# Mutating a nanobody against bacterial cytidine deaminase

Target, a bacterial cytidine deaminase: MSIKIDTLIIKSKDVLKNSYSKYSNFKVGASVLGDNGKVYVGTNIENSSYGLTICAERVAIFSAVSDGVKLINKLVLTSEEDNYITPCGACRQVLSEFSNKYTEIILVNKKGEFIIKTVEELLPLAFKI

Starting nanobody, numbered sequentially along its chain: EVQLQESGGGLVQAGGSLRLSCAASGSILEDGAVGWYRQAPGKQREVVAVILADGITSYVDSVKGRFTISRDNAKNTVYLQMNSLKPEDTAVYYCNVDSDDDDDTEEWGKGTLVTVSS

Co-folded model of the target and the binder:
């Protein structure tokens, strides 16, 4: 049990309600616990031009980084799906930029059950310069 | 070893109020994130409300606007004020704390029973 994970799940579910997902009707909420102890949230913001859509997790990550976060301690991803959703490949690469081996990625289903993954499990052999 | 003691439960009619207390030895409640949880018969334990060390609070939708979590560091106590109680709130209520310890020990107290009669 982790109260910080429970907090992040609550925050992710709350922000999900604000999703701009008119094109997919697929709502995603994300929350980030930064190395400064603060929580940042994001939800997917779609655009009719496909490449301009921004995923929930990137909204949360960019908010955290813009506020000075250097390392993400935890990221929670929620949706309205019965199954665990996972970040897309681009979002996994963005996440890997601000994470380390201790960063926890918490994937939550509609029932509130969750699994925890590391960034390495989600993006093995990540591209590095 | 940390001991948490929940108190303040009881029998109350629908629409009534109760205030639960979570006390611990030492200052662990001051430095940690604290959560209230509840478990109804035959159901899984679920989070109700949380308060972080910096005072940020979060609530599940089913209790928003009715329940308030607060911390009194002088008394080393965390409270759950429960207003407008409904029969669906009937459960054993537990508090718990996240330490910065990686041990992630799930040591639950006995809880405090809240029964809301219709």
């Amino acid at each position: 049990m982790s109260i910080k994970i429970d907090t992040l799940i609550i925050k992710s579910k709350d922000v999900l309600k604000n999703s701009y997902s008119k094109y997919s009707n697929f709502k995603v909420g994300a929350s980030v616990l930064g190395d400064n102890g603060k929580v940042y949230v994001g939800t997917n913001i779609e655009n009719s031009s496909y490449g301009l859509t921004i995923c929930a997790e990137r909204v949360a990550i960019f908010s955290a980084v813009s506020d000075g976060v250097k390392l993400i301690n935890k990221l929670v991803l929620t949706s309205e799906e019965d199954n665990y959703i996972t970040p897309c490949g681009a979002c996994r690469q963005v996440l890997s930029e601000f994470s380390n081996k201790y960063t926890e990625i918490i994937l939550v289903n509609k029932k509130g059950e969750f699994i925890i993954k590391t960034v390495e499990e989600l993006l093995p052999l990540a591209f590095k310069i | 070893e940390v001991q948490l003691q929940e108190s303040g439960g009881g029998l109350v009619q629908a629409g009534g109020s109760l205030r639960l207390s979570c006390a611990a030895s030492g200052s662990i409640l001051e430095d940690g994130a604290v959560g209230w949880y509840r478990q109804a018969p035959g159901k899984q334990r679920e989070v109700v409300a949380v308060i972080l060390a910096d005072g940020i609070t979060s609530y599940v939708d089913s209790v928003k606007g009715r329940f308030t979590i607060s911390r009194d560091n002088a008394k080393n106590t965390v409270y759950l004020q429960m207003n407008s109680l409904k029969p669906e709130d009937t459960a054993v209520y537990y508090c718990n704390v996240d330490s910065d310890d990686d041990d992630d020990t799930e040591e639950w107290g006995k809880g405090t029973l809240v029964t809301v009669s219709s």

All structures and binding effects here are computed estimates that only experiments could confirm.

## Trial 1: Y59F

With the starting design as the baseline, Y59F leaves predicted affinity about the same. The binder's Y59, in CDR2, only grazes target I10, and phenylalanine does likewise. The two side chains differ by one hydroxyl, which appears to contribute little here. The mutation is not kept.

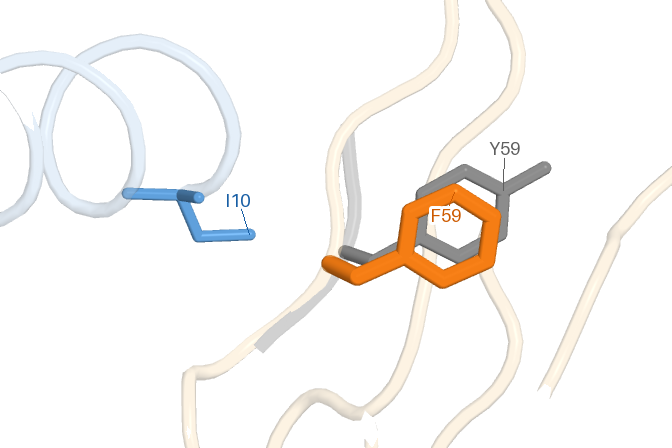
Y59F beside target I10, with the old side chain in gray, the new one in orange and the target in blue. Throughout, dashed lines are the polar contacts of just the one model drawn; the description keeps to bonds found in a majority of the models.

## Trial 2: V50D

If V50D were made, binding would probably be severely compromised. The binder's V50, in CDR2, rests against I3 and T7, a turn apart on a target helix. With aspartate there, no reliable bound arrangement emerges. A likely reason is that a carboxylate pressed against this largely nonpolar patch must shed water without gaining a countercharge. Valine stays.

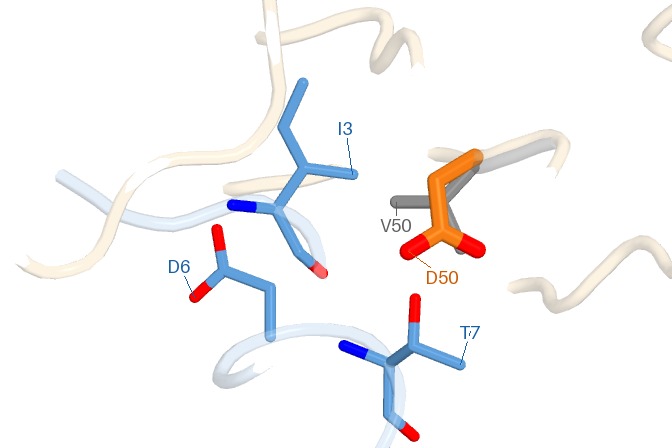
V50D laid onto the earlier design's pose, near target I3, D6 and T7.

## Trial 3: D98L

With D98L, predicted binding goes down sharply. The binder's D98, in CDR3, lies against target S2 and I3 and hydrogen bonds to the backbone of I3 and K4. The leucine variant cannot be placed on the target with confidence. Backbone NH groups at the start of a helix lack partners within it, so aspartate plausibly serves as a cap, which leucine cannot do. The mutation is dropped.

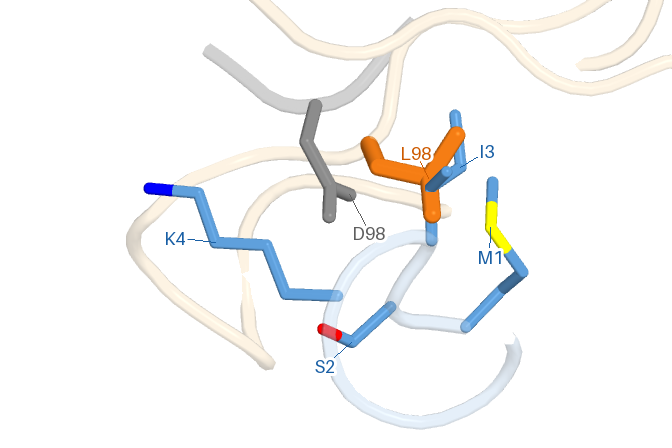
D98L overlaid on the earlier design's pose, beside target M1, S2, I3 and K4.

## Trial 4: I56E

Following I56E, the complex is predicted to be more stable. The binder's I56, in CDR2, merely brushes target K11, whereas glutamate lies along that lysine and forms a salt bridge with it. Pairing the charges seems to outweigh a loss elsewhere, the hydrogen bond from binder D98 to the target's K4 backbone. The I56E variant becomes the best design so far.

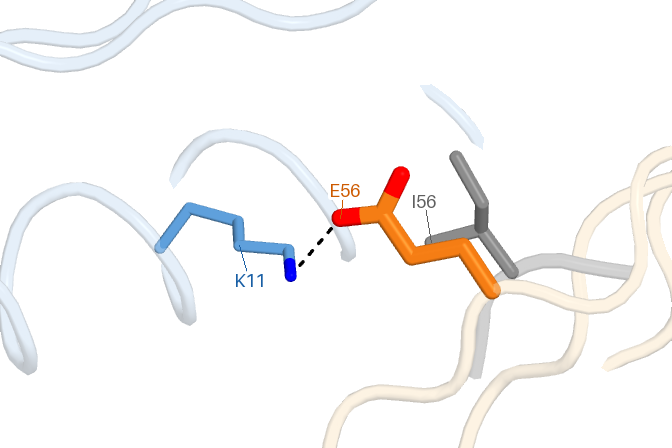
I56E next to target K11.

## Trial 5: L52N and D100S

Against the best design so far, L52N with D100S greatly lowers predicted affinity. In the binder's CDR2, N52 replaces leucine's packing against target T7 with a hydrogen bond. In CDR3, D100 has only slight contact with target K4, and S100 has no lasting partner.

The binder also shifts. Its Q44 gains contact with target E113, but its Y37 leaves target M1 and I3, and its E56 no longer lies along K11. The new hydrogen bond apparently cannot repay that lost packing, though neither mutation can be blamed alone. Both are discarded.

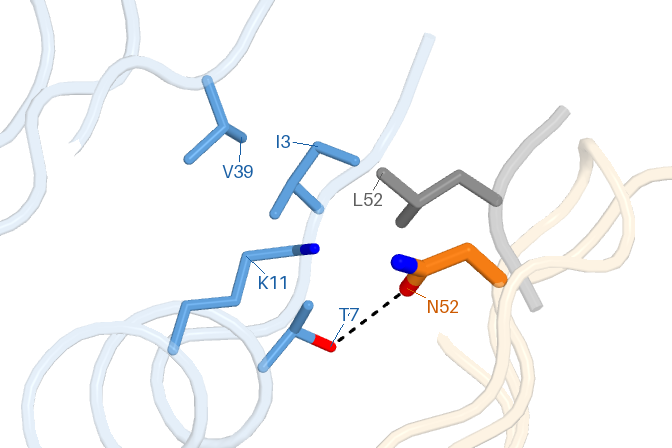
L52N among target I3, T7, K11 and V39.

## Trial 6: L52R and D98S

If L52R and D98S were made together, binding would probably be badly impaired. Beforehand, binder L52 sits against target T7 and binder D98 against target I3; afterward, the model finds no dependable way for the proteins to meet. Arginine brings bulk and positive charge toward a helix rich in lysine, while serine removes a negative charge from that helix's start. Either could be responsible, and neither is kept.

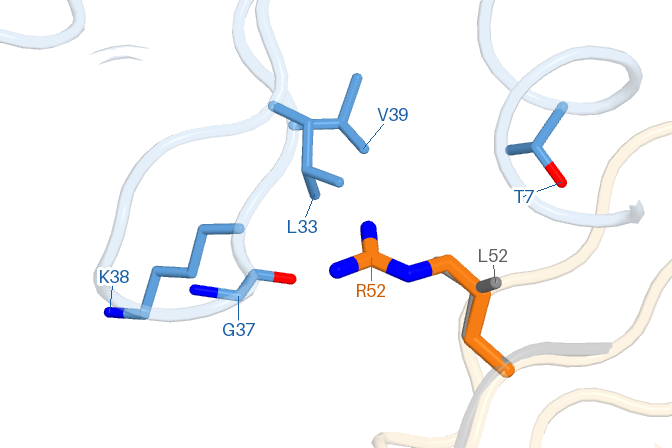
L52R laid onto the earlier design's pose, near target T7, G37, K38 and V39.

## Trial 7: D98P

With D98P, predicted binding falls steeply. Proline touches target I3 just as the binder's aspartate does, so the contacts do not explain the drop. Proline may constrain CDR3 unfavorably, and, like leucine, it lacks a carboxylate to complement the start of the target helix. D98 is retained.

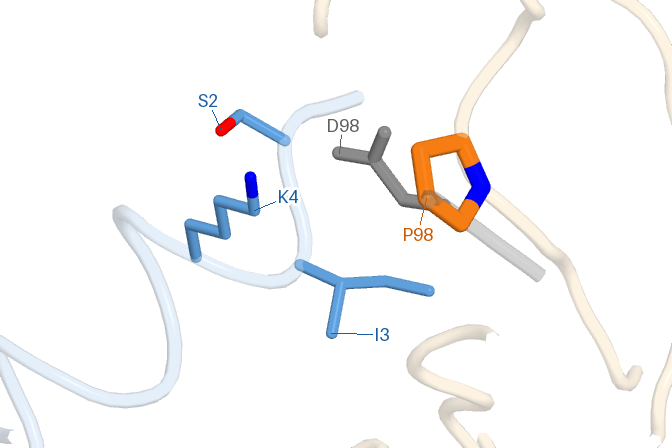
D98P beside target S2, I3 and K4.

## Trial 8: D102Q

Following D102Q, the modelled complex is about equally stable. Neither side chain at this CDR3 position keeps steady contact with the target, so its charge appears to matter little. Binder E106 gains contact with target M1, with no evident benefit. The best design so far is unchanged.

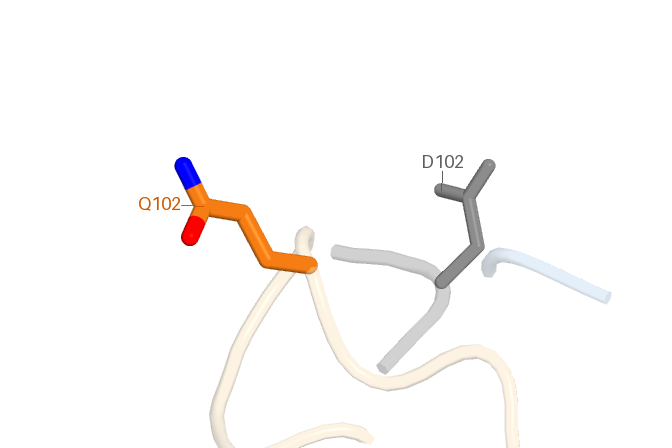
D102Q with the old binder laid onto the new pose and no target residue close enough to draw.

## Trial 9: T57N and N96D

Relative to the best design so far, T57N with N96D lowers predicted affinity. Binder position 57, in CDR2, skims target K11 before and after. In CDR3, N96 lightly touches target I3, and D96 lightly touches both M1 and I3. These small differences explain little. A new charge beside two hydrophobic residues may be costly, but its effect cannot be separated from that of T57N. The pair is dropped.

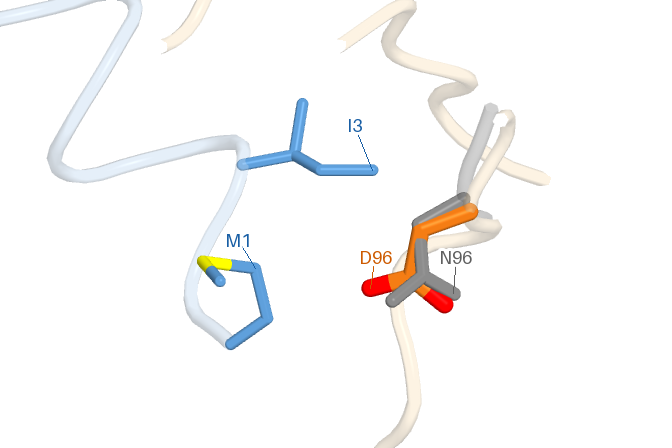
N96D near target M1 and I3.

## Trial 10: L52I and N96S

If L52I and N96S were made, binding would probably be largely untouched. The binder's I52 only grazes target T7 and G37, where leucine rests firmly on T7, and S96 remains as marginal to target I3 as asparagine. Meanwhile binder V50 gains contact with T7, and binder D103 forms a salt bridge with target K4. These gains may offset the looser fit at position 52. Neither mutation is carried forward.

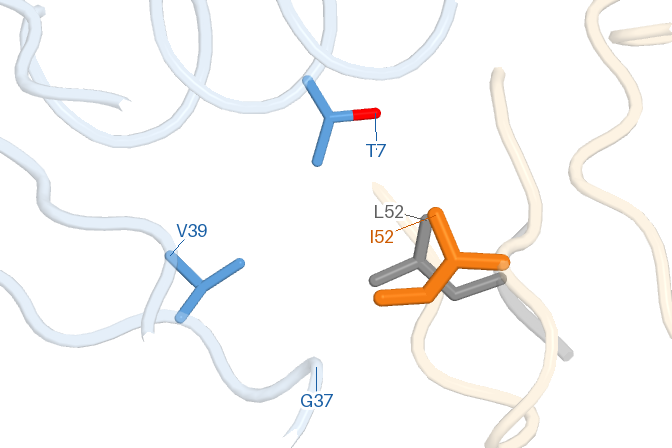
L52I near target T7, G37 and V39.

## Trial 11: D101Q

With D101Q, predicted binding stays put. The binder's D101, in CDR3, has only glancing contact with target K4 and K74, and glutamine has no steady contact. An acidic residue near lysines need not contribute much, especially when it forms no persistent salt bridge. The mutation is set aside.

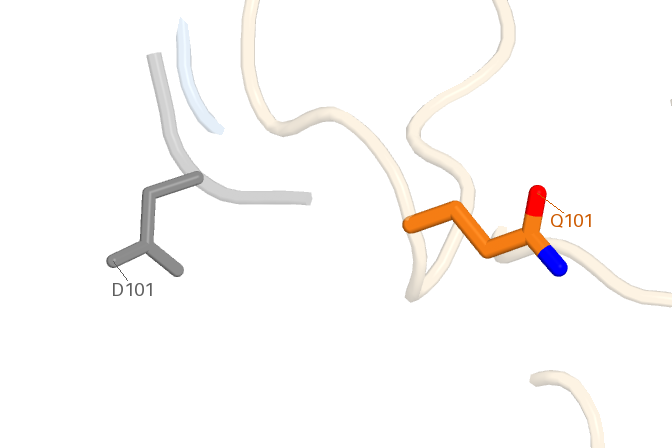
D101Q with the old binder laid onto the new pose and no target residue near enough to show.

## Trial 12: S58L

Following S58L, the complex is computed to be more stable. The binder's S58, in CDR2, contacts only target I10, while leucine spans T7, I10 and K11. The larger nonpolar side chain probably covers more of this helix face, including threonine's methyl group and lysine's hydrocarbon stem. Binder Y37 loses contact with target I3, and binder E56 stops lying along K11 but keeps its salt bridge. S58L joins I56E in the best design so far.

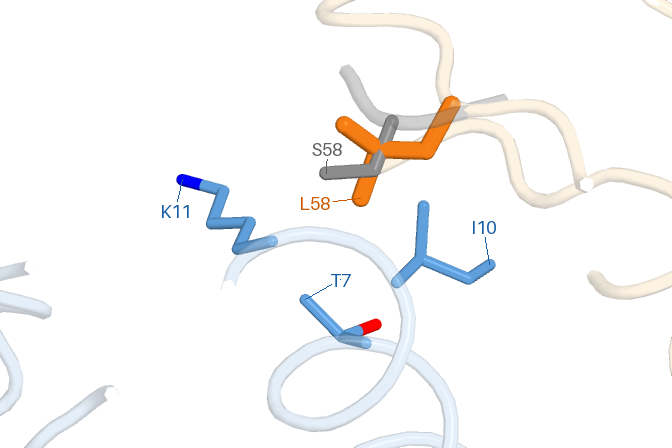
S58L with target T7, I10 and K11.

## Trial 13: G32L

Taking the best design so far as the baseline, G32L leaves predicted affinity essentially level. Neither glycine nor leucine at this CDR1 position engages the target steadily. Binder Y37 regains contact with target I3, without a clear effect. Added hydrophobic bulk seems of little use where it has nothing to rest against, and G32 stays.

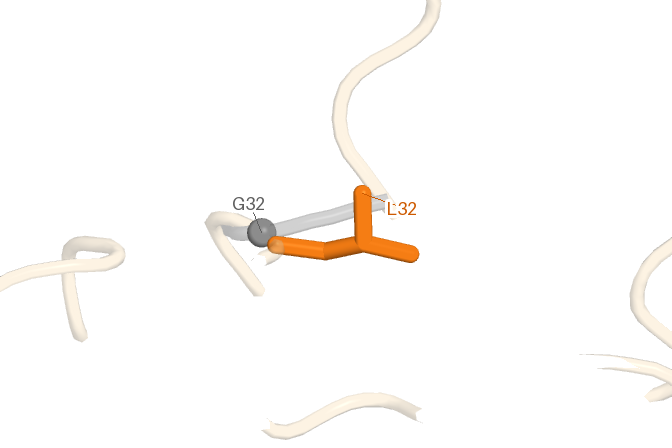
G32L, with no target residue close enough to draw.

## Trial 14: V34F and V50N

If V34F and V50N were made, binding would probably be greatly weakened. The binder's V34, in CDR1, is at the fringe of target I3, while its V50 presses directly against I3. The double mutant has no convincing bound structure. Asparagine may repeat aspartate's problem at position 50 by placing a polar group on a nonpolar patch, but phenylalanine could also crowd the nanobody's own core. Both are discarded.

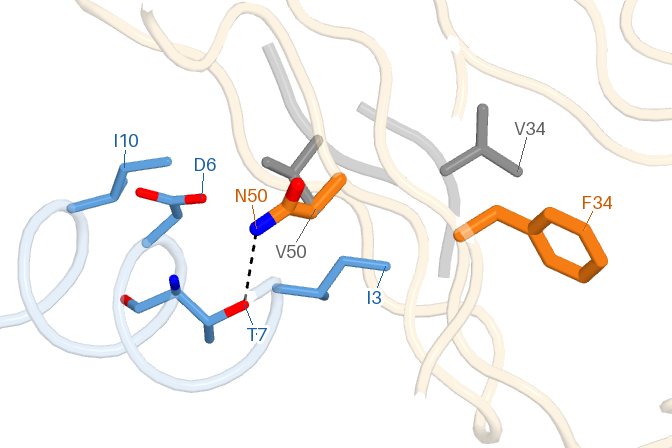
V50N and V34F laid onto the earlier design's pose, near target I3, D6, T7 and I10.

## Trial 15: G35L and E56D

With G35L and E56D, predicted binding goes down. In the binder's CDR1, G35 scarcely reaches target I3, while L35 sits against I3 and D6. In CDR2, the shorter D56 loses the salt bridge to target K11.

The binder moves as well. Its V50, L58 and N96 gain contacts with target I10, D14 and I3, respectively, while its L52 and L58 leave T7 and its V60 leaves I10. Leucine may push the helix aside, or aspartate may fall short of the lysine; this trial cannot separate the two. Neither mutation is kept.

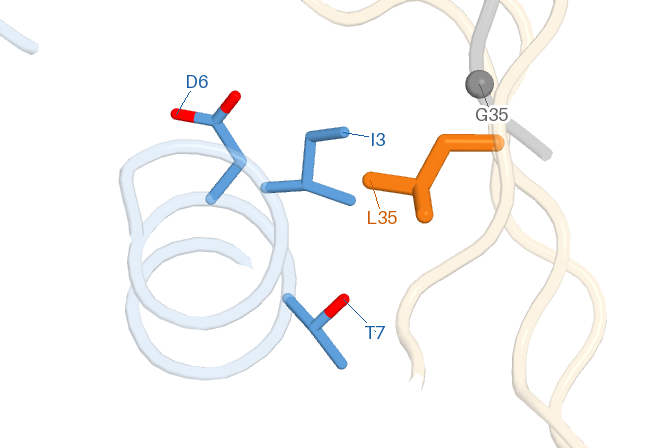
G35L beside target I3, D6 and T7.

## Trial 16: V34T

Following V34T, the predicted complex is about as stable as before. Threonine resembles valine in size and branching, and both make only faint contact with target I3. Binder L52 loses its contact with target T7 at no apparent cost, suggesting that this contact is not essential in itself. V34 remains.

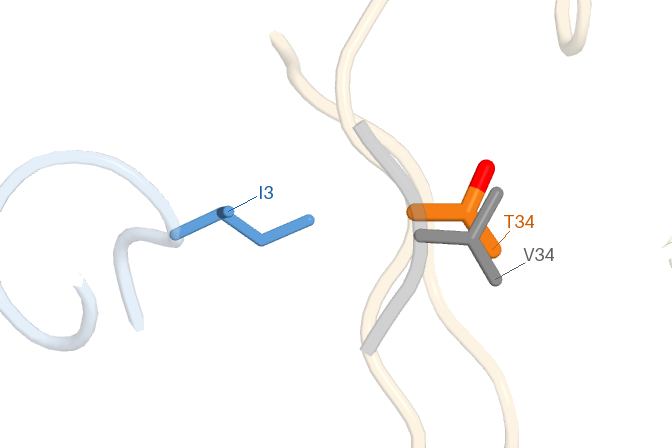
V34T near target I3.

## Trial 17: A33D and N96F

Compared with the best design so far, A33D with N96F raises predicted affinity. In the binder's CDR1, D33 trades alanine's contact with target I3 for a salt bridge with K4. In CDR3, F96 lies against target M1 and I3, where asparagine only brushes I3. Binder Y37 also regains I3, and binder D98 again hydrogen bonds to the backbone of I3 and K4. Charge pairing and aromatic packing both suit this site, though their separate contributions are unknown. Both mutations are kept.

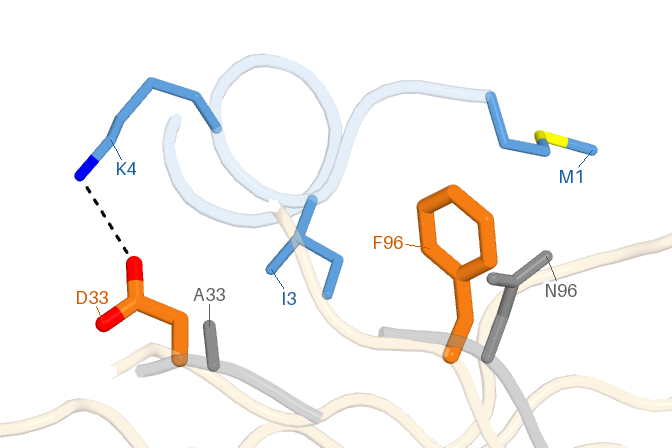
N96F and A33D with target M1, I3 and K4.

## The resulting design

The best design overall carries A33D, I56E, S58L and N96F. It is predicted to bind far better than the starting nanobody, and its interface is modelled with confidence.

Final sequence: EVQLQESGGGLVQAGGSLRLSCAASGSILEDGDVGWYRQAPGKQREVVAVILADGETLYVDSVKGRFTISRDNAKNTVYLQMNSLKPEDTAVYYCFVDSDDDDDTEEWGKGTLVTVSS

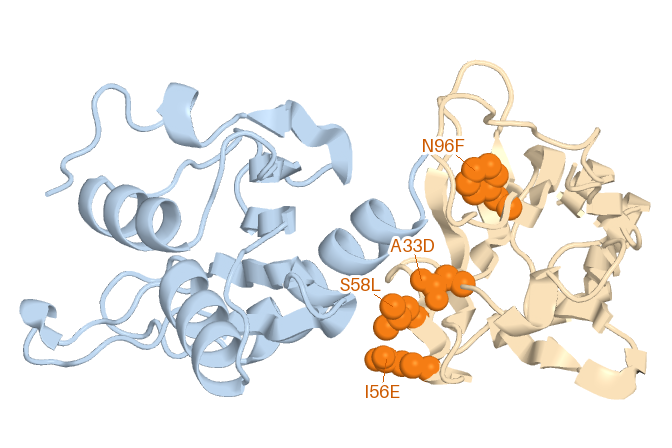
The whole final complex, with the target in pale blue, the binder in pale orange and the side chains that differ from the start as orange spheres.

## What this target wants from a binder

The predictions favor a binder that covers the target's N-terminal helix with nonpolar side chains and meets its lysines with acidic ones. Binder Y37, V50 and F96 surround target I3, while Y37, R45, F96, E106 and W108 enclose M1. Farther along, binder V47, L58 and V60 cover I10, and L52 and L58 meet T7. Leucine at 58 has direct support from a single mutation; phenylalanine at 96 has support only alongside D33.

Among polar contacts, the predictions favor glutamate at binder position 56 for target K11 and aspartate at 98 for the start of the helix, with D33 pairing with K4. Binder Y37 hydrogen bonds to target D6, and E106 to the M1 backbone. Binder D61 and K64 form salt bridges with target K17 and D14, respectively, though each also lies near a like charge and neither is tested by mutation.

The clearest things to avoid are aspartate at binder position 50 and leucine or proline at 98. Polar or charged residues at 50 and 52, bulk at 34 or 35, aspartate at 96 and a shorter acid at 56 are also suspect, although that evidence comes from paired mutations. The substitutions tried at 32, 59, 101 and 102 make little predicted difference, so the more promising changes are those within direct reach of the helix.